The starting design is a nanobody directed at a stress-response A/B barrel domain-containing protein from Bacillota.

Target sequence: MVKHVVCMKFKDRGEAPKIAQMLRSLVGKVPTLLSMEVGLDYMQSQRSYDLVLIATYASREALDAYSVHPEHKKVQEYIHGVREAVVAVDYEY

Starting nanobody: QVQLQESGGGLVQPGGSLRLSCAASGRTSSIYVMSWFRQAPGKEREFVAVASWRSGSTFYADSVQGRFTVSRDDAKNTVYLQMNSLKPEDTAVYYCAITARVSEDRYELYWGQGTQVTVSA

Nothing here is measured: the structures are computed, and each effect on binding is a model's judgement of the interface. Residues are numbered sequentially along each chain, not by an antibody scheme.

The nanobody's CDR3 runs along a target strand, making backbone hydrogen bonds to M36 and V38, and places two acidic residues against the target's R24. CDR1 and CDR2 cover the target loop from V27 to T32. From the framework, F37 rests on the target's M1, L34 and A58, and F47 also meets A58. Each mutant is made from the best design so far, the reference, and compared with it.

## Position 55

We begin with S to T at position 55 in CDR2, where serine grazes the target's G28. Predicted affinity increases, and the mutant becomes the reference. Threonine brushes K29 as well as G28. Its extra methyl may fit the loop more closely, though such light contacts explain little.

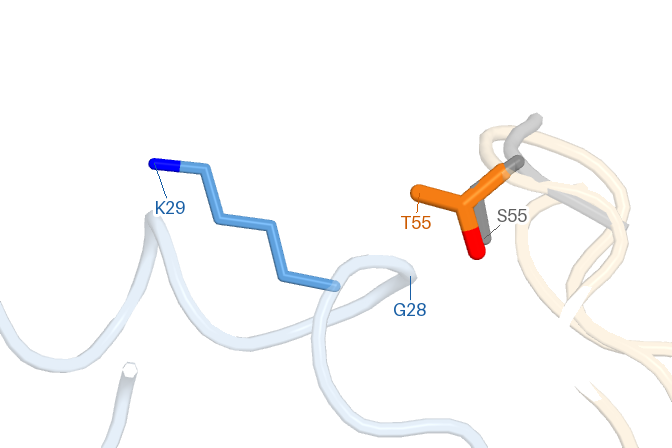
S to T at position 55, with the old side chain in gray, the new one in orange and target G28 and K29 in blue. Here and below, any dashes link polar atoms that lie close in one sampled model; the text follows the consensus of the predictions, so the two can differ.

## Position 109

In CDR3, L to V at position 109 shortens a side chain in light contact with the target's M1, L34 and S35. The swap is expected to hurt badly, so leucine stays. The mutant cannot be placed reliably on the target, and leucine's faint contacts do not account for so large a loss.

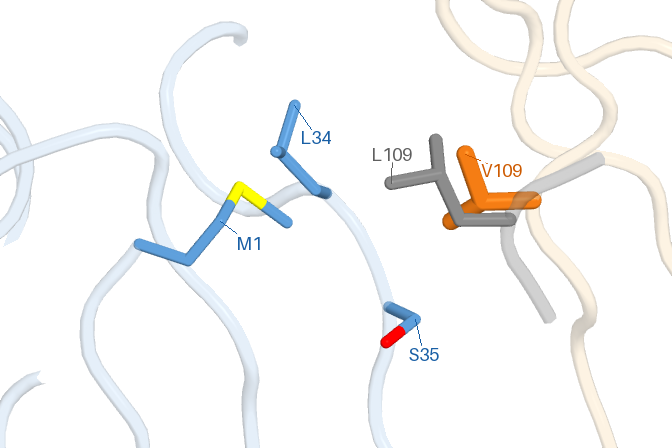
L to V at position 109, beside target M1, L34 and S35.

## Positions 99 and 106

This mutant combines T to F at position 99 with R to N at position 106, both in CDR3. Threonine sits against the target's L34 and hydrogen-bonds to its backbone, while arginine lies against E37.

Predicted affinity decreases sharply, and neither swap is kept. No dependable binding arrangement emerges. Phenylalanine lacks threonine's hydroxyl and is much bulkier, which may matter, but we cannot separate the two swaps.

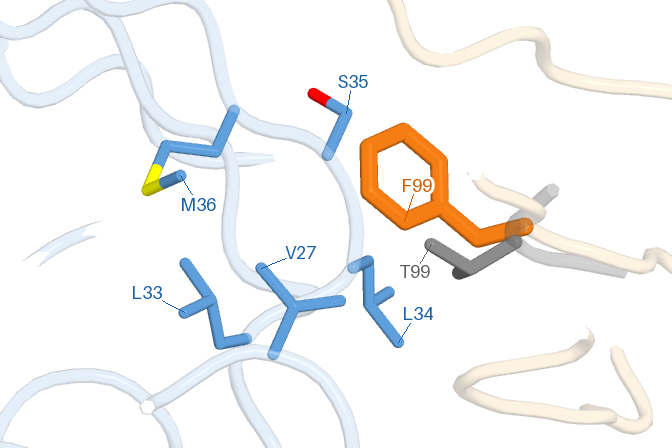
T to F at position 99, laid onto the earlier design's pose, with target V27, L33, L34, S35 and M36.

## Positions 32 and 35

CDR1 receives Y to I at position 32 and S to G at position 35. The tyrosine covers the target's V27 and G28, and the serine just reaches its L34. Together the swaps are expected to hurt, so the reference stands.

Isoleucine keeps V27 but loses G28, and glycine makes no lasting contact. Elsewhere, the binder's R54 gains a hydrogen bond to the backbone of target S25, and its L109 settles against M1 and L34. Reduced coverage of the loop may outweigh those gains, though either swap could be responsible.

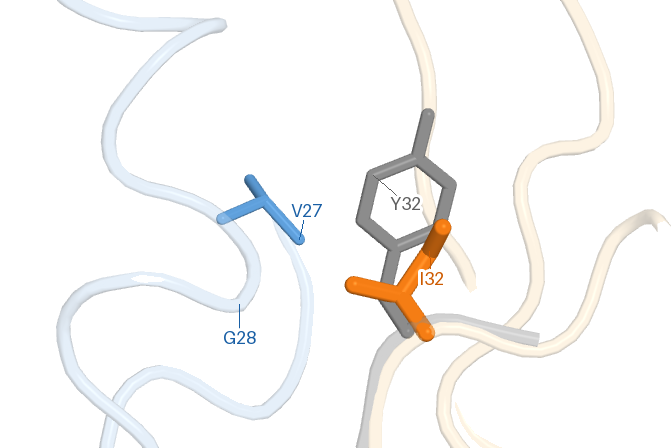
Y to I at position 32, with target V27 and G28.

## Positions 107 and 108

Next come Y to L at position 107 and E to M at position 108, in CDR3. The tyrosine lies against the target's R24 and V27, with a backbone hydrogen bond to M36. The glutamate skims target L34 and S35.

There is a large decrease in predicted affinity, and both swaps are dropped. The modelled complex is too uncertain to show new contacts or tell us which swap matters.

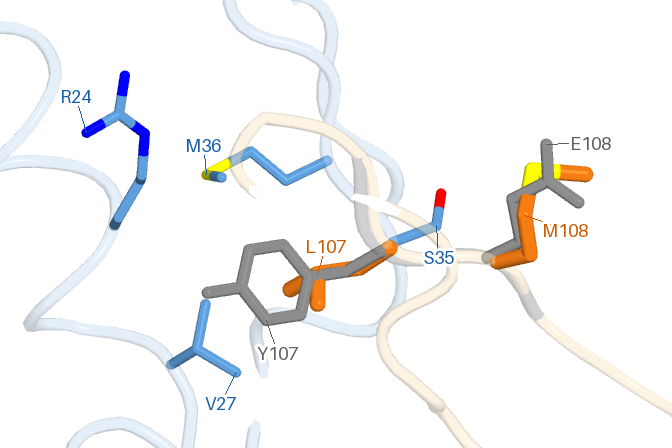
Y to L at position 107 and E to M at position 108, with target R24, V27, S35 and M36.

## Position 99

T to S at position 99 removes one methyl from the residue that nestles against target L34 and bonds to its backbone. This is expected to hurt greatly, and threonine remains. No trustworthy pose is found. Since serine still has a hydroxyl, the methyl probably matters, either by filling space or by orienting the hydrogen bond.

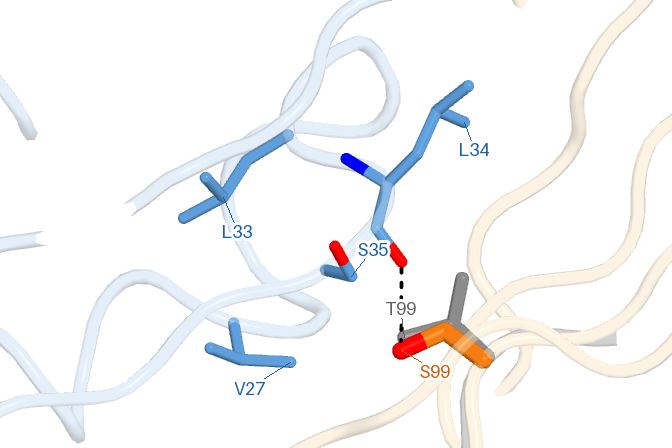
T to S at position 99, among target V27, L33, L34 and S35.

## Positions 104 and 105

Now we take E to R at position 104 with D to N at position 105. Both CDR3 acids form salt bridges with the target's R24. E104 also has a backbone hydrogen bond with it, and D105 pairs backbones with target V38. Predicted affinity increases, and both swaps join the reference.

N105 hydrogen-bonds to R24 and preserves the V38 pairing, while R104 lies against R24 despite their shared positive charge. Arginines can stack their flat ends, and a neutral amide may be partner enough for R24. The salt bridges appear dispensable, but neither swap alone can be credited.

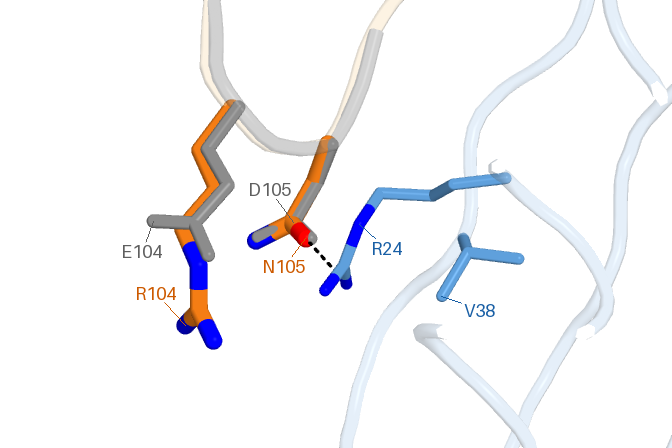
E to R at position 104 and D to N at position 105, with target R24 and V38.

## Position 106

R to H at position 106 replaces the arginine resting on the target's E37. Predicted affinity is essentially unchanged, and the reference keeps arginine. Histidine also rests on E37, while the binder's R101 is no longer close to target R24. A full positive charge seems unnecessary at 106.

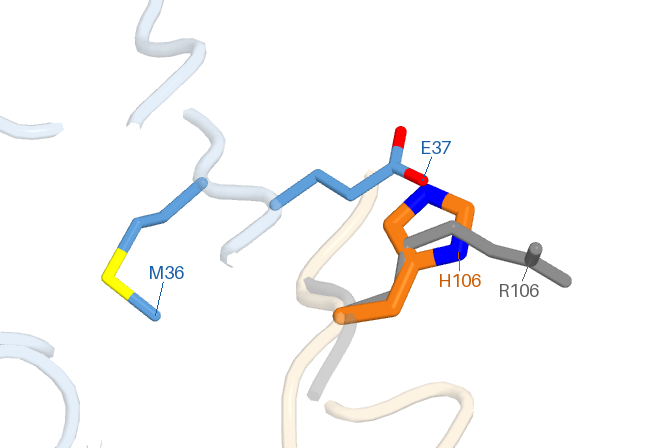
R to H at position 106, beside target M36 and E37.

## Position 57

In CDR2, S to E at position 57 lengthens a residue that only brushes the target's K29 and P31. The swap is expected to help, and we carry it forward. Glutamate presses against P31 and H69 and hydrogen-bonds to the histidine. Its length probably lets it cross the proline and deliver an acceptor that serine cannot.

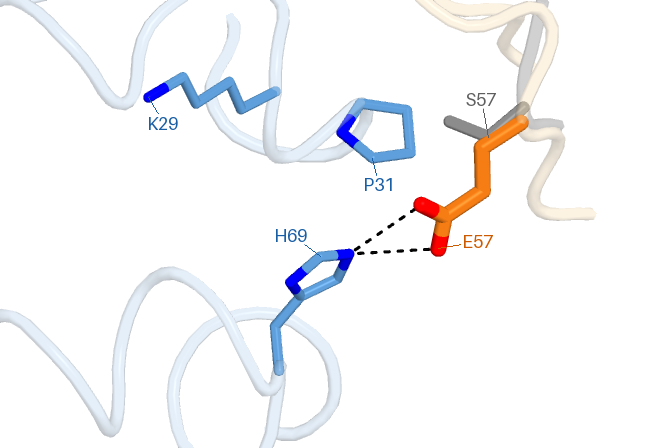
S to E at position 57, with target K29, P31 and H69.

## Aspartate at 107

Y to D at position 107 puts a small acid where tyrosine contacts the target's R24, V27 and M36. Predicted affinity decreases steeply, so tyrosine stays.

Aspartate keeps the backbone bond to M36 and touches target V27 and S35, but no longer packs against R24 or M36. The binder gains contacts through R101, N105 and L109, and its V33 leaves target P31. An opposite charge near R24 apparently cannot replace a broad ring against it.

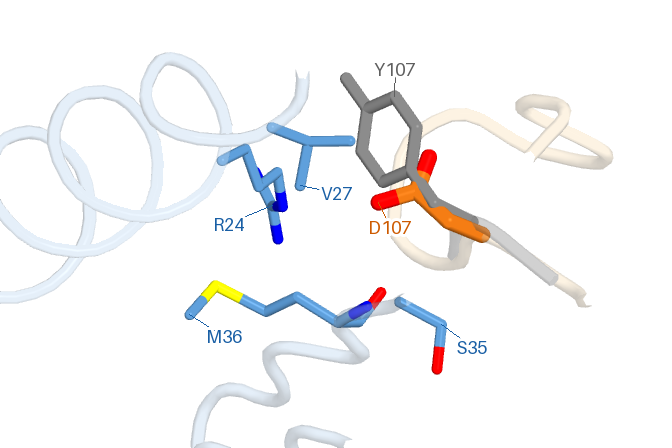
Y to D at position 107, with target R24, V27, S35 and M36.

## Asparagine at 57

E to N at position 57 alters the glutamate that spans target P31 and bonds to H69. It is expected to hurt severely and is not adopted. Asparagine loses both partners and merely grazes K29, and the binder's V33 also loses P31. The likely problem is shorter reach, the missing charge, or both.

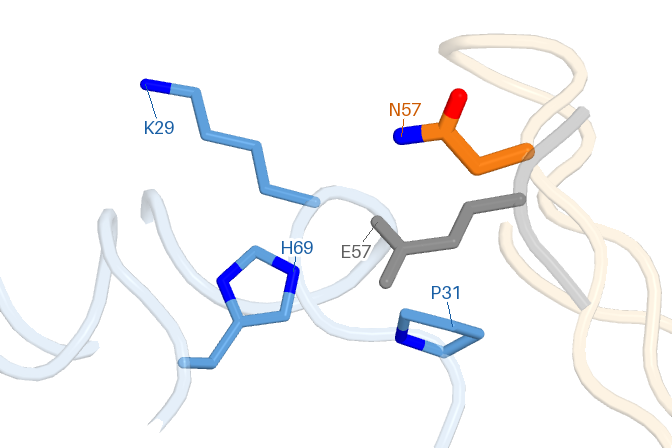
E to N at position 57, with target K29, P31 and H69.

## Leucine at 107

Y to L at position 107 now comes alone, replacing the ring against target R24, V27 and M36. Predicted affinity decreases by a wide margin, and the reference holds.

Leucine retains V27 and the backbone bond to M36, but gives up packing against R24 and M36. The binder's S52 and R104 gain contacts, while its E57 stops packing against target H69. Being hydrophobic seems insufficient here, perhaps because leucine offers R24 no flat face.

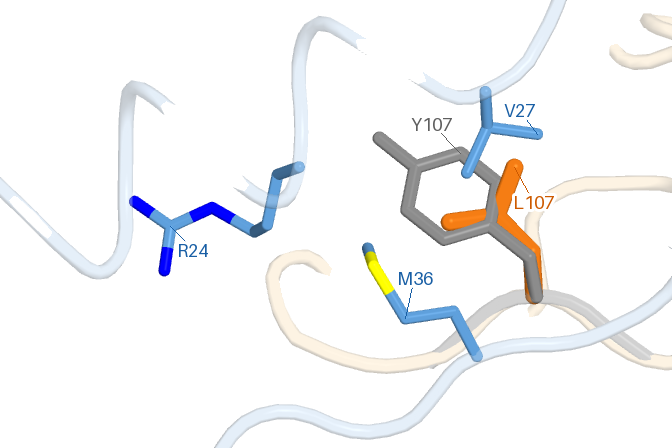
Y to L at position 107, with target R24, V27 and M36.

## Phenylalanine at 107

Y to F at position 107 removes only the hydroxyl from the tyrosine contacting those same three target residues. Predicted affinity stays about level, and tyrosine is retained.

Phenylalanine keeps R24, V27 and the backbone bond. Packing against M36 is lost, as is that between binder E57 and target H69, without evident cost. Set beside aspartate and leucine, this suggests that the important feature is an aromatic ring against R24.

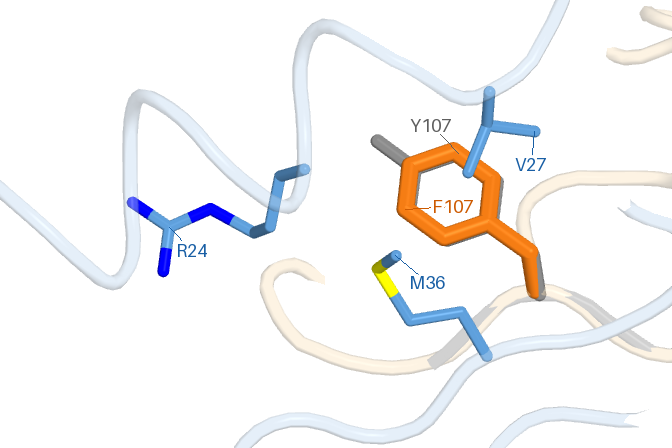
Y to F at position 107, with target R24, V27 and M36.

## Position 32

Back in CDR1, Y to N at position 32 replaces the ring over the target's V27 and G28. The swap is expected to hurt, and we leave it behind. Like isoleucine, asparagine touches only V27. A broad ring may be better able to lie on the backbone that G28 leaves exposed.

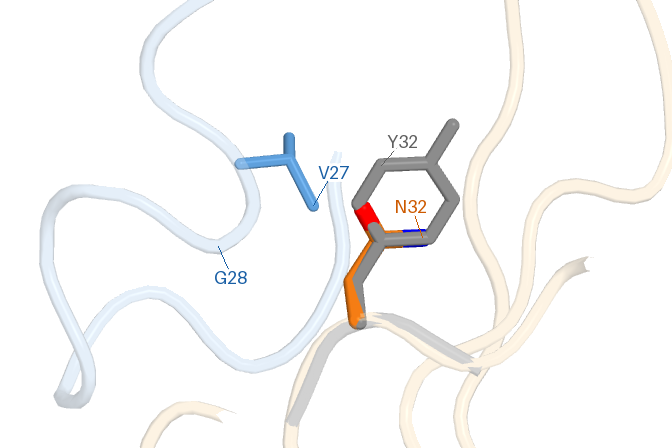
Y to N at position 32, with target V27 and G28.

## Position 50

V to T at position 50 introduces a hydroxyl where CDR2 leans on the target's P31. Little changes in predicted affinity, so valine stays. Threonine contacts P31 and T32 and hydrogen-bonds to the P31 backbone. The binder's S52 gains contact with P31, V33 loses it, and E57 no longer packs against H69. These gains and losses may cancel.

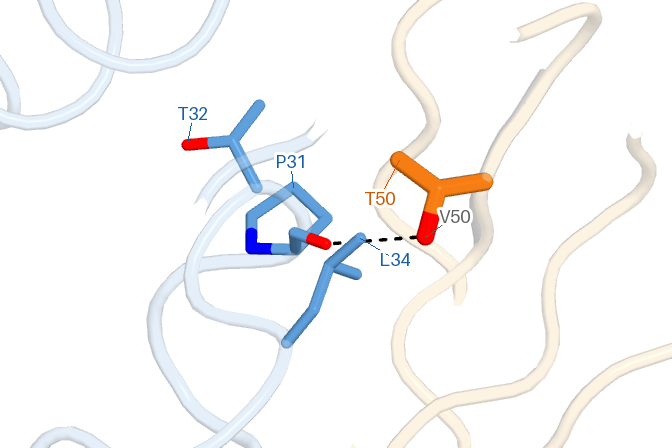
V to T at position 50, with target P31, T32 and L34.

## Positions 33 and 109

This mutant pairs V to M at position 33 in CDR1 with L to F at position 109 in CDR3. Valine rests on target P31, and leucine lightly touches target M1, L34 and S35. Predicted affinity decreases greatly, and neither swap is kept.

Methionine reaches G28, P31 and L34, and phenylalanine meets M1 and L34, but the binder's F37 loses L34. The larger side chains may crowd that patch, though we cannot blame either individually.

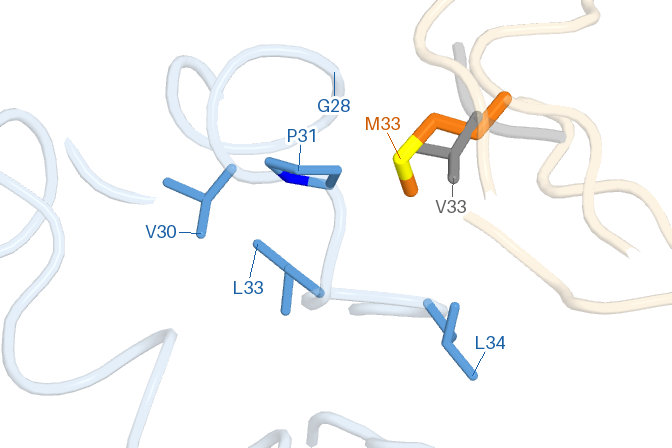
V to M at position 33, with target G28, V30, P31, L33 and L34.

## The resulting design

The best design carries S to T at position 55, S to E at position 57, E to R at position 104 and D to N at position 105. Its predicted affinity is far above that of the start, and its interface is modelled with confidence.

Final sequence: QVQLQESGGGLVQPGGSLRLSCAASGRTSSIYVMSWFRQAPGKEREFVAVASWRTGETFYADSVQGRFTVSRDDAKNTVYLQMNSLKPEDTAVYYCAITARVSRNRYELYWGQGTQVTVSA

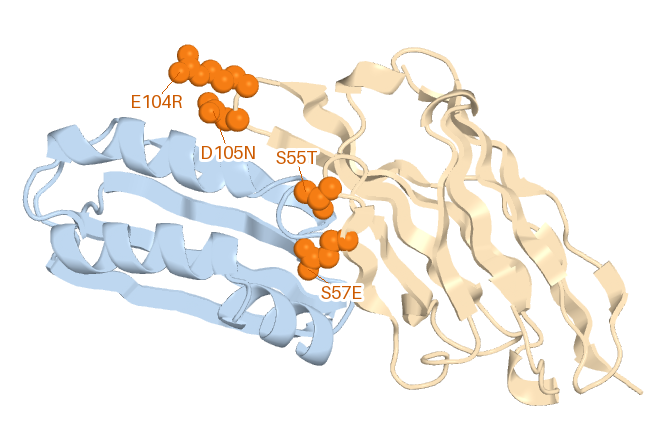
The whole final complex, with the target pale blue, the binder pale orange and side chains that differ from the start as orange spheres.

Along the target's strand, the predictions favor a CDR3 that pairs backbones with M36 and V38, holds threonine at 99 against L34, and sets tyrosine or phenylalanine at 107 against R24 and V27. Arginine at 104 with asparagine at 105 is preferred to the two acids, and 106 accepts arginine or histidine.

Over the target's loops, they favor tyrosine at binder position 32, threonine at 55, valine or threonine at 50, and a glutamate at 57 that reaches H69. The binder's F37, F47 and F59 also line the interface but are never varied.

The predictions argue against removing the rings at 32 and 107, shortening the side chains at 57, 99 or 109, and enlarging 33 and 109 together. On this surface, extra contacts or opposite charges do not by themselves raise predicted affinity.